# A nanobody against a HalOD1 output domain-containing protein

The starting design is a 113-residue nanobody (VHH) that sits across the strands of a HalOD1 output domain-containing protein from Haloarculaceae and reaches the end of a nearby helix.

Target sequence: MEHPKTLATSAEFVESVSPLEFDTESESFRATYHSGHDSTSLAVIAVVATALDREPQNLTPLQSVIEVDALDILMGSSTGPSNCDRISFAYHGFELTVTNEGVIKATSSRE

Starting design: EVQLVESGGGVVQPGGSLRLSCVASRIPLSDYIMAWYRQTPGNQRDWLATIIRSGTTYYADSVKGRFTVSRDNAKNTVYLQMNSLRPEDTALYYCRDYLGDYWGQGTLVTVSS

Predicted starting complex, target first:
Amino acid sequence: MEHPKTLATSAEFVESVSPLEFDTESESFRATYHSGHDSTSLAVIAVVATALDREPQNLTPLQSVIEVDALDILMGSSTGPSNCDRISFAYHGFELTVTNEGVIKATSSRE
Amino acid sequence: EVQLVESGGGVVQPGGSLRLSCVASRIPLSDYIMAWYRQTPGNQRDWLATIIRSGTTYYADSVKGRFTVSRDNAKNTVYLQMNSLRPEDTALYYCRDYLGDYWGQGTLVTVSS
Repeated sequence: MEHPKTLATSAEFVESVSPLEFDTESESFRATYHSGHDSTSLAVIAVVATALDREPQNLTPLQSVIEVDALDILMGSSTGPSNCDRISFAYHGFELTVTNEGVIKATSSRE
Repeated sequence: EVQLVESGGGVVQPGGSLRLSCVASRIPLSDYIMAWYRQTPGNQRDWLATIIRSGTTYYADSVKGRFTVSRDNAKNTVYLQMNSLRPEDTALYYCRDYLGDYWGQGTLVTVSS
């Protein structure tokens, strides 16, 4: 049914995002992606869209809550003097944590 | 105010089964990430299972294969089917909105011979 949109975005979406898992120790959703090749901001969107079962375009724009270019630069550098091991921010009721090793965790930001 | 009411607890012998229910007023549970927890005296609540809006389910290793979470949107109810119950499953069982703050009173499950 969603022919034009699906065709336009399927190859450009984040190919390396793993299936969404739930981690028992942190009680959080977890996925991995290839941070050296794929956009961190798009991977975050993919994780949240899957957890909420919403199309990415129906989410609050990520750029309204964080500087997406900065996020992509800080987490996507595979070489260079990055001192950012991880970054955390609130989005859609989750507390998102992204590591420089390509791990995205989303947990309840409440409690 | 949103209220979640757990029911279906009781006393059962090891190896038995129970089905717990979680019913909400004022909100459609189908719009939420719902989770089941349990608590024994003197301990923190332990996560057991989560069901997201698409119907995908996740389980703690301790209950995987024995417990099944499901949703009936027509009855605005989330269920926890518990099979092959063991004495260590004895606890007070809670459901909640994963992203919310509300905890109900829970429903007591006792597994004893």

Numbering runs sequentially along each chain, without an antibody scheme, and residues are the binder's unless marked as the target's. In CDR3, Y98 and L99 lie on a patch formed by target F22, F29 and F94, while R96 and D101 make salt bridges with target E111 and R110, respectively. I33 in CDR1 and framework W47 also touch the patch, and CDR2 stretches from target L20 to D53.

All structures and binding effects here are predicted from computed models, not measured.

## CDR3 and the aromatic patch

Y98 rests on target F22, F29, T107 and S108, hydrogen bonding to the backbone at E27 and S108, while L99 touches target F94 and S108. Should Y98F+L99F bind worse than the starting design?

Prediction: No, it should bind better, and both swaps are carried forward. F98 gives up the hydrogen bonds but adds target F94, F99 adds target G93, and framework R45 gains a salt bridge with target E27. Nonpolar rings probably suit this patch, though neither swap can be credited alone.

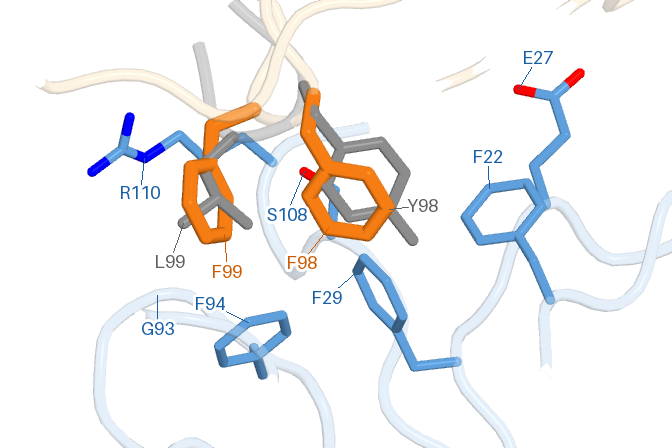
Y98F+L99F near target F22, F29, G93 and F94, with old side chains gray, new ones orange and target residues blue. Only one of the repeated predictions is pictured each time, with dashes for its possible hydrogen bonds; the text counts only contacts that most of the models share.

F98 now nestles among target F22, F29, F94, T107 and S108. Is it true that F98V binds more poorly than the best design so far?

Prediction: Yes, it is expected to bind far more poorly. The model finds no reliable placement for it, perhaps because valine is too short to fill the ring's space.

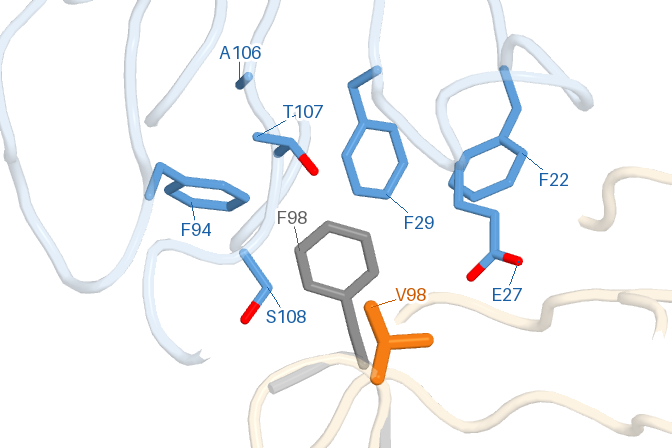
F98V, laid onto the earlier design's pose, beside target F22, F29 and F94.

R53 hydrogen bonds to the backbone of target L52, near the like charge of target R54, and F98 occupies the aromatic patch. Does the nanobody bind better with R53T+F98G?

Prediction: No, computed binding is far worse, with no dependable pose. Glycine removes the ring entirely, a likely cause given the valine result, although R53T may contribute.

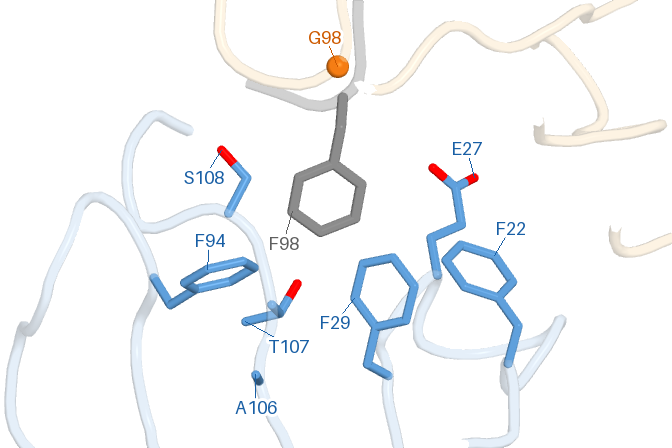
F98G, superimposed on the earlier design's pose, with target F22, F29 and F94.

## CDR2 and the neighbouring loops

S54 lies against target D53, just past the helix. What does S54M do to affinity?

Prediction: It lowers modelled affinity sharply. M54 still touches target D53, so the contacts do not explain the loss. A long nonpolar chain may be a poor neighbour for a carboxylate.

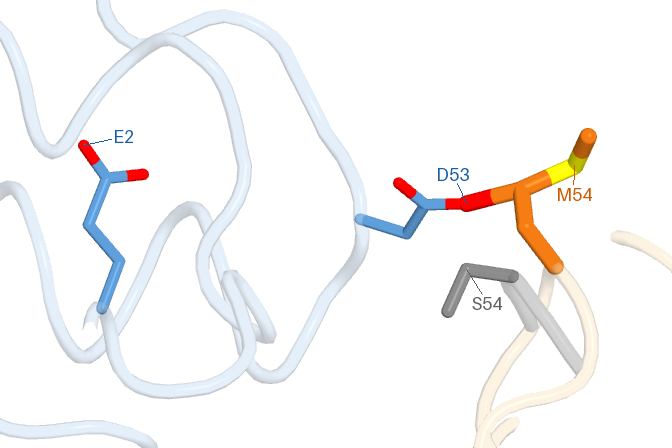
S54M with target E2 and D53.

I52 leans on target F29, which F98 also meets in the aromatic patch. In deciding what to keep, should we expect I52T+F98Q to bind worse than the best design so far?

Prediction: Yes, it should be much worse, and its position on the target is uncertain. Both swaps bring polar groups to a nonpolar surface, where shedding water probably goes unrewarded.

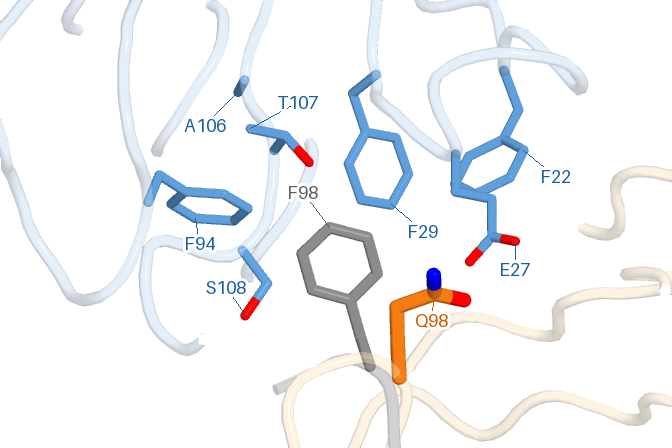
F98Q, placed on the earlier design's pose, among target F22, F29 and F94.

R53 bonds to the backbone of target L52 near target R54, while D101 forms a salt bridge with target R110. A colleague thinks R53I+D101Y binds more poorly than the best design so far; is that so?

Prediction: No, it is predicted to bind more strongly, and both swaps stay. I53 rests against target L52 and D53, Y101 lies against target R110, and the F99 backbone gains a hydrogen bond to that arginine. Relief of charge repulsion and a ring beside the arginine could each help, but their shares are unknown.

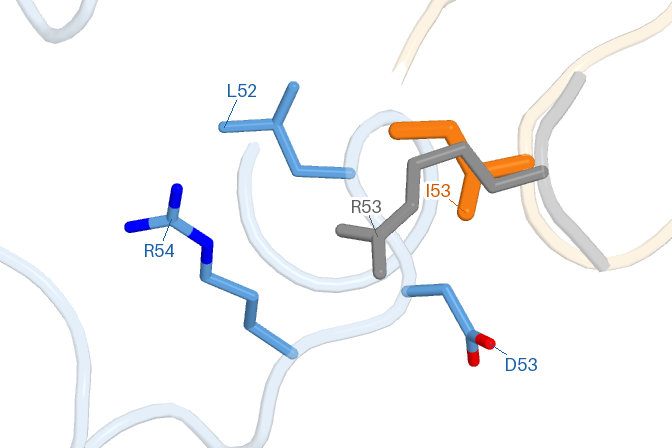
R53I beside target L52, D53 and R54.

In CDR1, I33 touches target F29. Does I33F improve binding?

Prediction: No, modelled binding is far worse, and no convincing complex emerges. The space beside target F29 may be too tight for a rigid ring, however well the chemistry matches.

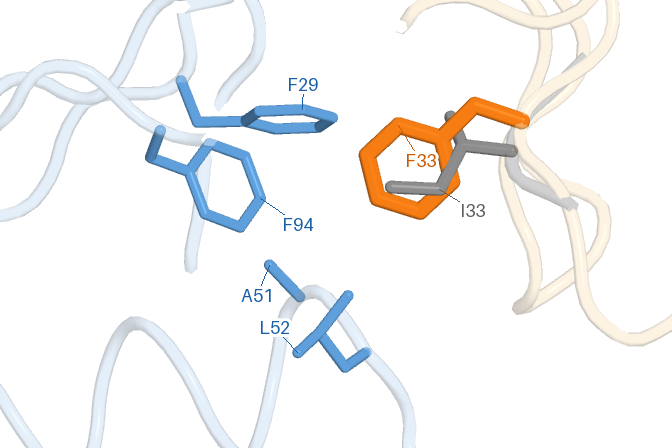
I33F with target F29, A51, L52 and F94.

G100 in CDR3 only grazes target R110. What does G100N do to affinity?

Prediction: It raises predicted affinity, and the swap joins the best design so far. N100 hydrogen bonds to the backbone of target R110, and F99 now reaches target L52. The amide apparently supplies a polar contact that glycine, lacking a side chain, does not offer.

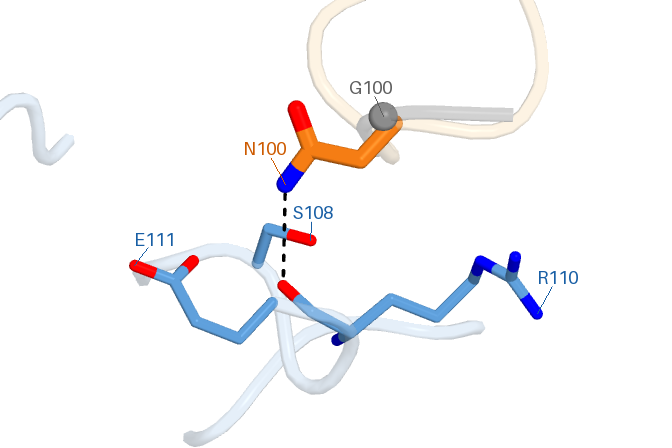
G100N near target S108, R110 and E111.

## Between the strands and the helix

F99 contacts target L52, G93, F94 and S108 and bonds through its backbone to target R110, where Y101 also rests. Should F99L+Y101G bind worse than the best design so far?

Prediction: Yes, it should bind far worse. L99 keeps target F94 and S108 but loses L52 and G93, and G101 makes no lasting contact. The R45 salt bridge, the N100 hydrogen bond and F98's contact with target F94 also go. New backbone bonds to target S108, and I33 reaching target F94, seem too little to replace the rings.

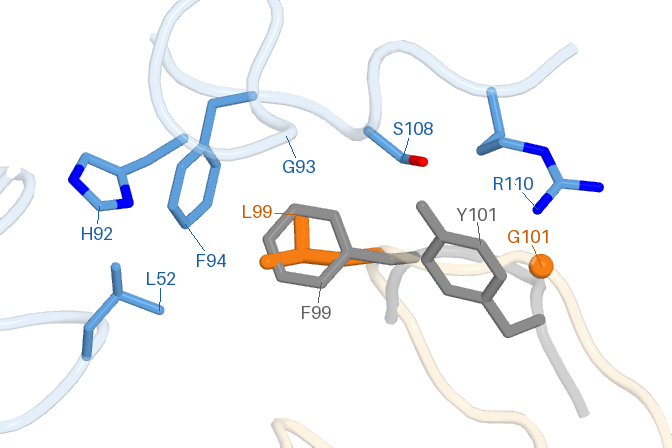
F99L+Y101G with target L52, G93, F94, S108 and R110.

Y58 in CDR2 covers target L20, E21 and F22 and hydrogen bonds to the backbone of that leucine, while F99 spans target L52 to S108. Is a colleague right to suspect weaker binding from Y58A+F99Y?

Prediction: Yes, computed binding is much weaker, with no trustworthy pose. Alanine strips away a ring and its hydroxyl, while tyrosine adds a hydroxyl in largely nonpolar surroundings. Either could be responsible.

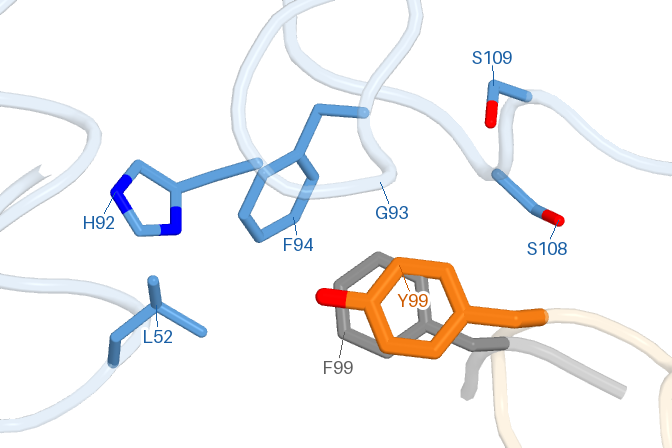
F99Y near target L52, H92, G93 and F94.

I53 sits against target L52 and D53 at the helix end. Does the nanobody bind better with I53Y?

Prediction: No, it is expected to bind far worse. Y53 shifts to target A51 and L52, and F99 loses its hold on target L52. The bulkier side chain may disturb packing that CDR2 and CDR3 share.

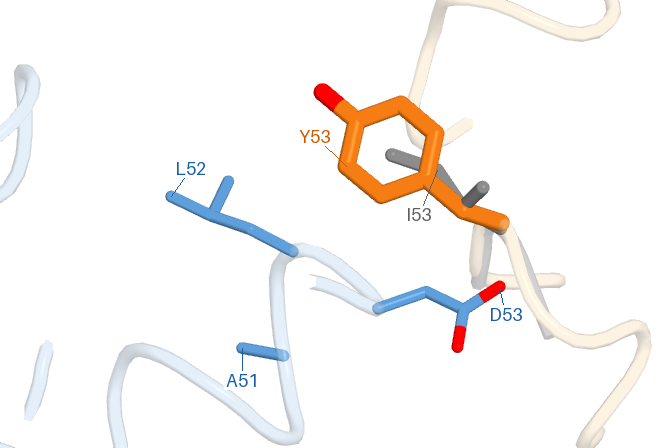
I53Y beside target A51, L52 and D53.

F98 meets target F22, F29, F94, T107 and S108. How does F98W affect affinity?

Prediction: Modelled affinity falls steeply. W98 keeps those neighbours and hydrogen bonds to the backbone of target E27, but Y58 trades packing against target L20 for F29, and F99 loses target L52. The larger ring seems to fit only by unsettling the surrounding interface.

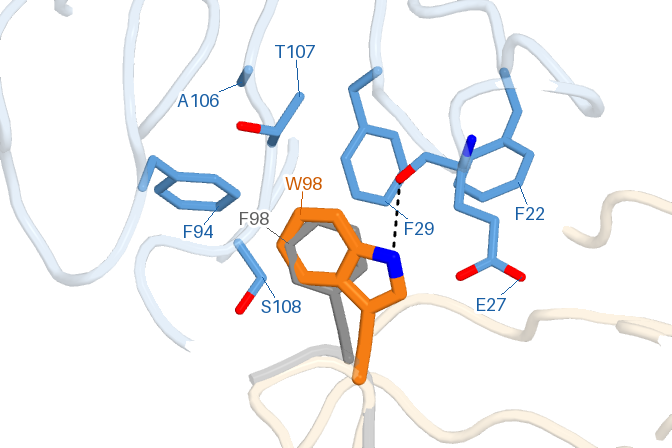
F98W among target F22, E27, F29 and F94.

I53 touches target L52 and D53, and F98 fills the aromatic patch. Would I53L+F98L bind worse than the best design so far?

Prediction: Yes, it should be far worse, and the model cannot place it with confidence. Both swaps preserve nonpolar character, which suggests that shape or aromaticity matters at one or both sites.

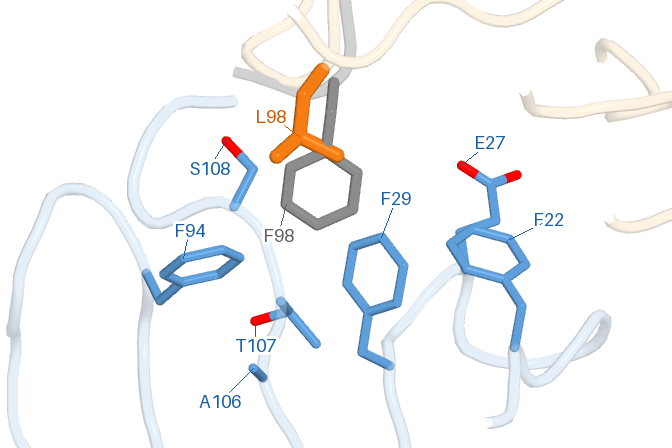
F98L, overlaid on the earlier design's pose, with target F22, F29 and F94.

## Around the rim of the patch

T50 in CDR2 makes only glancing contact with target F22. Is it true that T50Y binds more poorly than the best design so far?

Prediction: Yes, predicted binding is far poorer, without a well-defined pose. A light contact need not mean spare room, and tyrosine may crowd the interface.

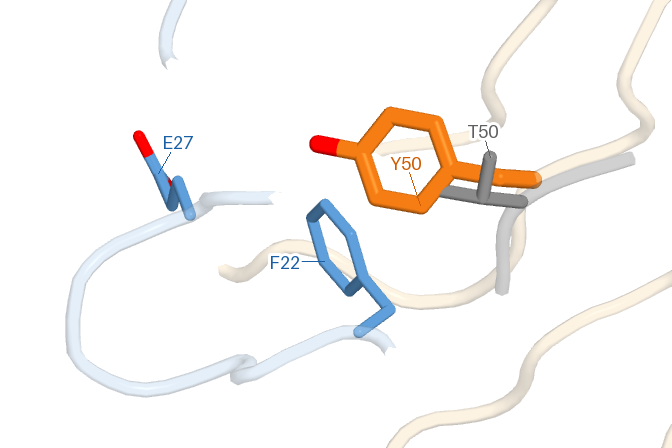
T50Y near target F22 and E27.

I53 rests on target L52 and D53, and Y101 on target R110. Does I53Y+Y101E give better binding?

Prediction: No, it is computed to be much worse. Y53 contacts target A51, L52 and D53, E101 hardly meets target R110, and Y58's packing moves from target L20 to F29. I53Y is unfavorable alone, so the glutamate's effect is unclear, but its opposite charge yields no salt bridge.

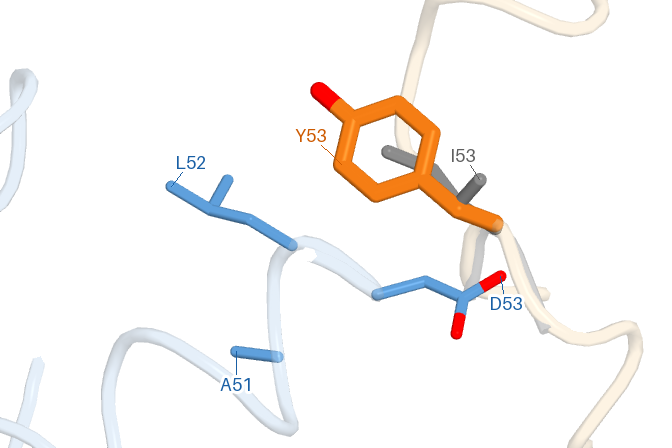
I53Y with target A51, L52 and D53.

I53 and S54 both touch target D53, with I53 also on target L52. What does I53R+S54Y do to affinity?

Prediction: It greatly lowers expected affinity. R53 touches target D53 but not L52, the Y54 backbone hydrogen bonds to target D53, and Y58 adds target F29. The arginine again sits near target R54, so repulsion is a plausible cause, as is bulk at position 54.

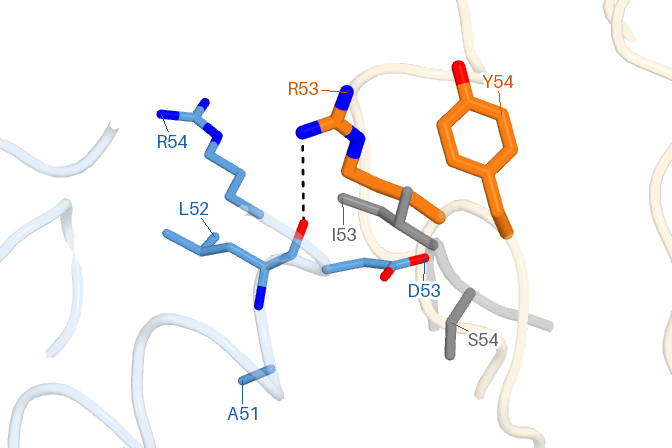
I53R+S54Y beside target A51, L52, D53 and R54.

F99 lies among target L52, G93, F94 and S108, its backbone bonded to target R110. Should F99Y alone bind worse than the best design so far?

Prediction: Yes, it should bind far worse. Y99 hydrogen bonds to the backbone of target H92 and keeps G93, but loses its other contacts. Satisfying the hydroxyl may pull the ring out of its nonpolar seat.

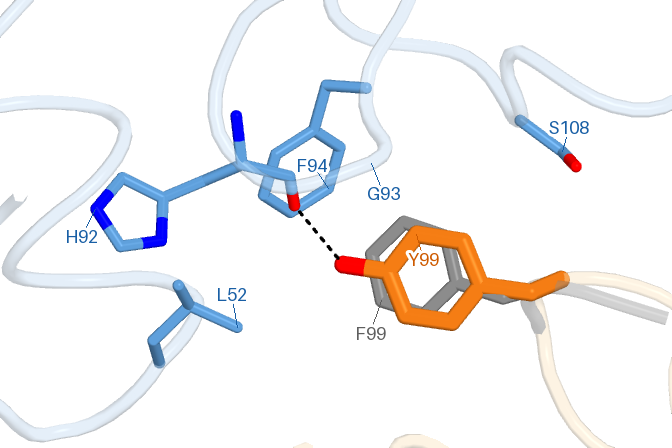
F99Y with target L52, H92, G93, F94 and S108.

The same F99 ring links target L52 in the helix to target F94 in a strand. Does F99E weaken binding, as a colleague supposes?

Prediction: Yes, modelled binding weakens greatly, and no reliable pose remains. Glutamate probably forfeits the ring's packing while putting a charge in a nonpolar site.

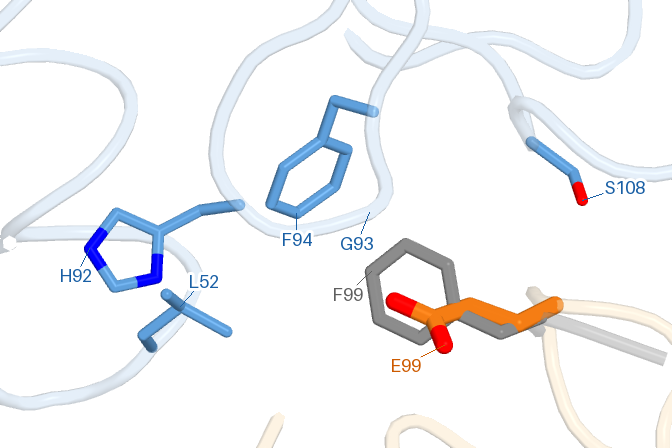
F99E near target L52, G93 and F94.

I33 touches target F29, while Y58 lies along target L20, E21 and F22 and bonds to the backbone there. Does the nanobody bind better with I33L+Y58N?

Prediction: No, predicted binding is far worse, with the placement unresolved. Asparagine likely lacks tyrosine's reach and surface, though the altered branching at position 33 may also matter.

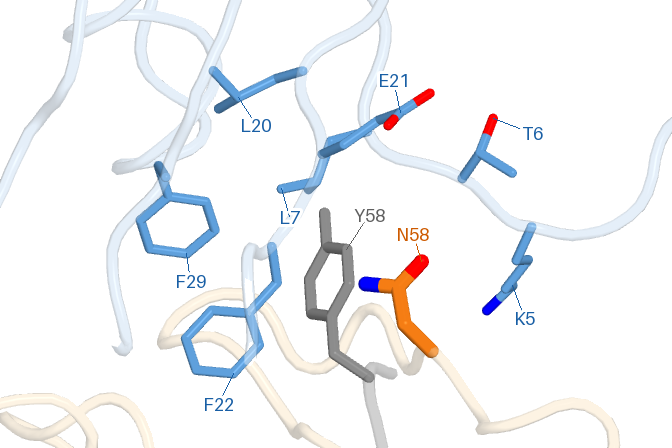
Y58N with target L20, E21, F22 and F29.

## The interface as a whole

The best design overall carries R53I+Y98F+L99F+G100N+D101Y. It is predicted to bind far better than the start, with a confidently modelled interface.

Final design: EVQLVESGGGVVQPGGSLRLSCVASRIPLSDYIMAWYRQTPGNQRDWLATIIISGTTYYADSVKGRFTVSRDNAKNTVYLQMNSLRPEDTALYYCRDFFNYYWGQGTLVTVSS

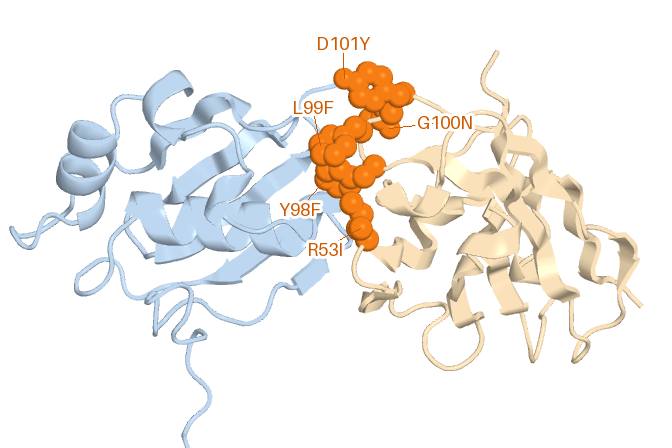
The whole final complex, with the target pale blue, the binder pale orange and side chains that differ from the start as orange spheres.

The predictions favor phenylalanines at 98 and 99, the first among target F22, F29 and F94, the second between target F94 and L52. Beside them, they favor asparagine at 100, bonding to the backbone of target R110. Tyrosine at 101 against that arginine and isoleucine at 53 against the helix end are favored as a pair.

Around this core, the favored design keeps aliphatic I33 and I52 on target F29, small T50 and S54, and Y58 along target L20 to F22. Framework Y37, R45 and W47 meet target E27, though no variant tests them.

The predictions argue against extra bulk at 33, 50, 53 or 54, a smaller or larger side chain at 98, and a hydroxyl or negative charge at 99. Less directly, from combined swaps, they discourage a positive charge near target R54 and removal of the rings at 58 and 101. At the aromatic core, they favor a well-fitted nonpolar ring over an added hydrogen bond.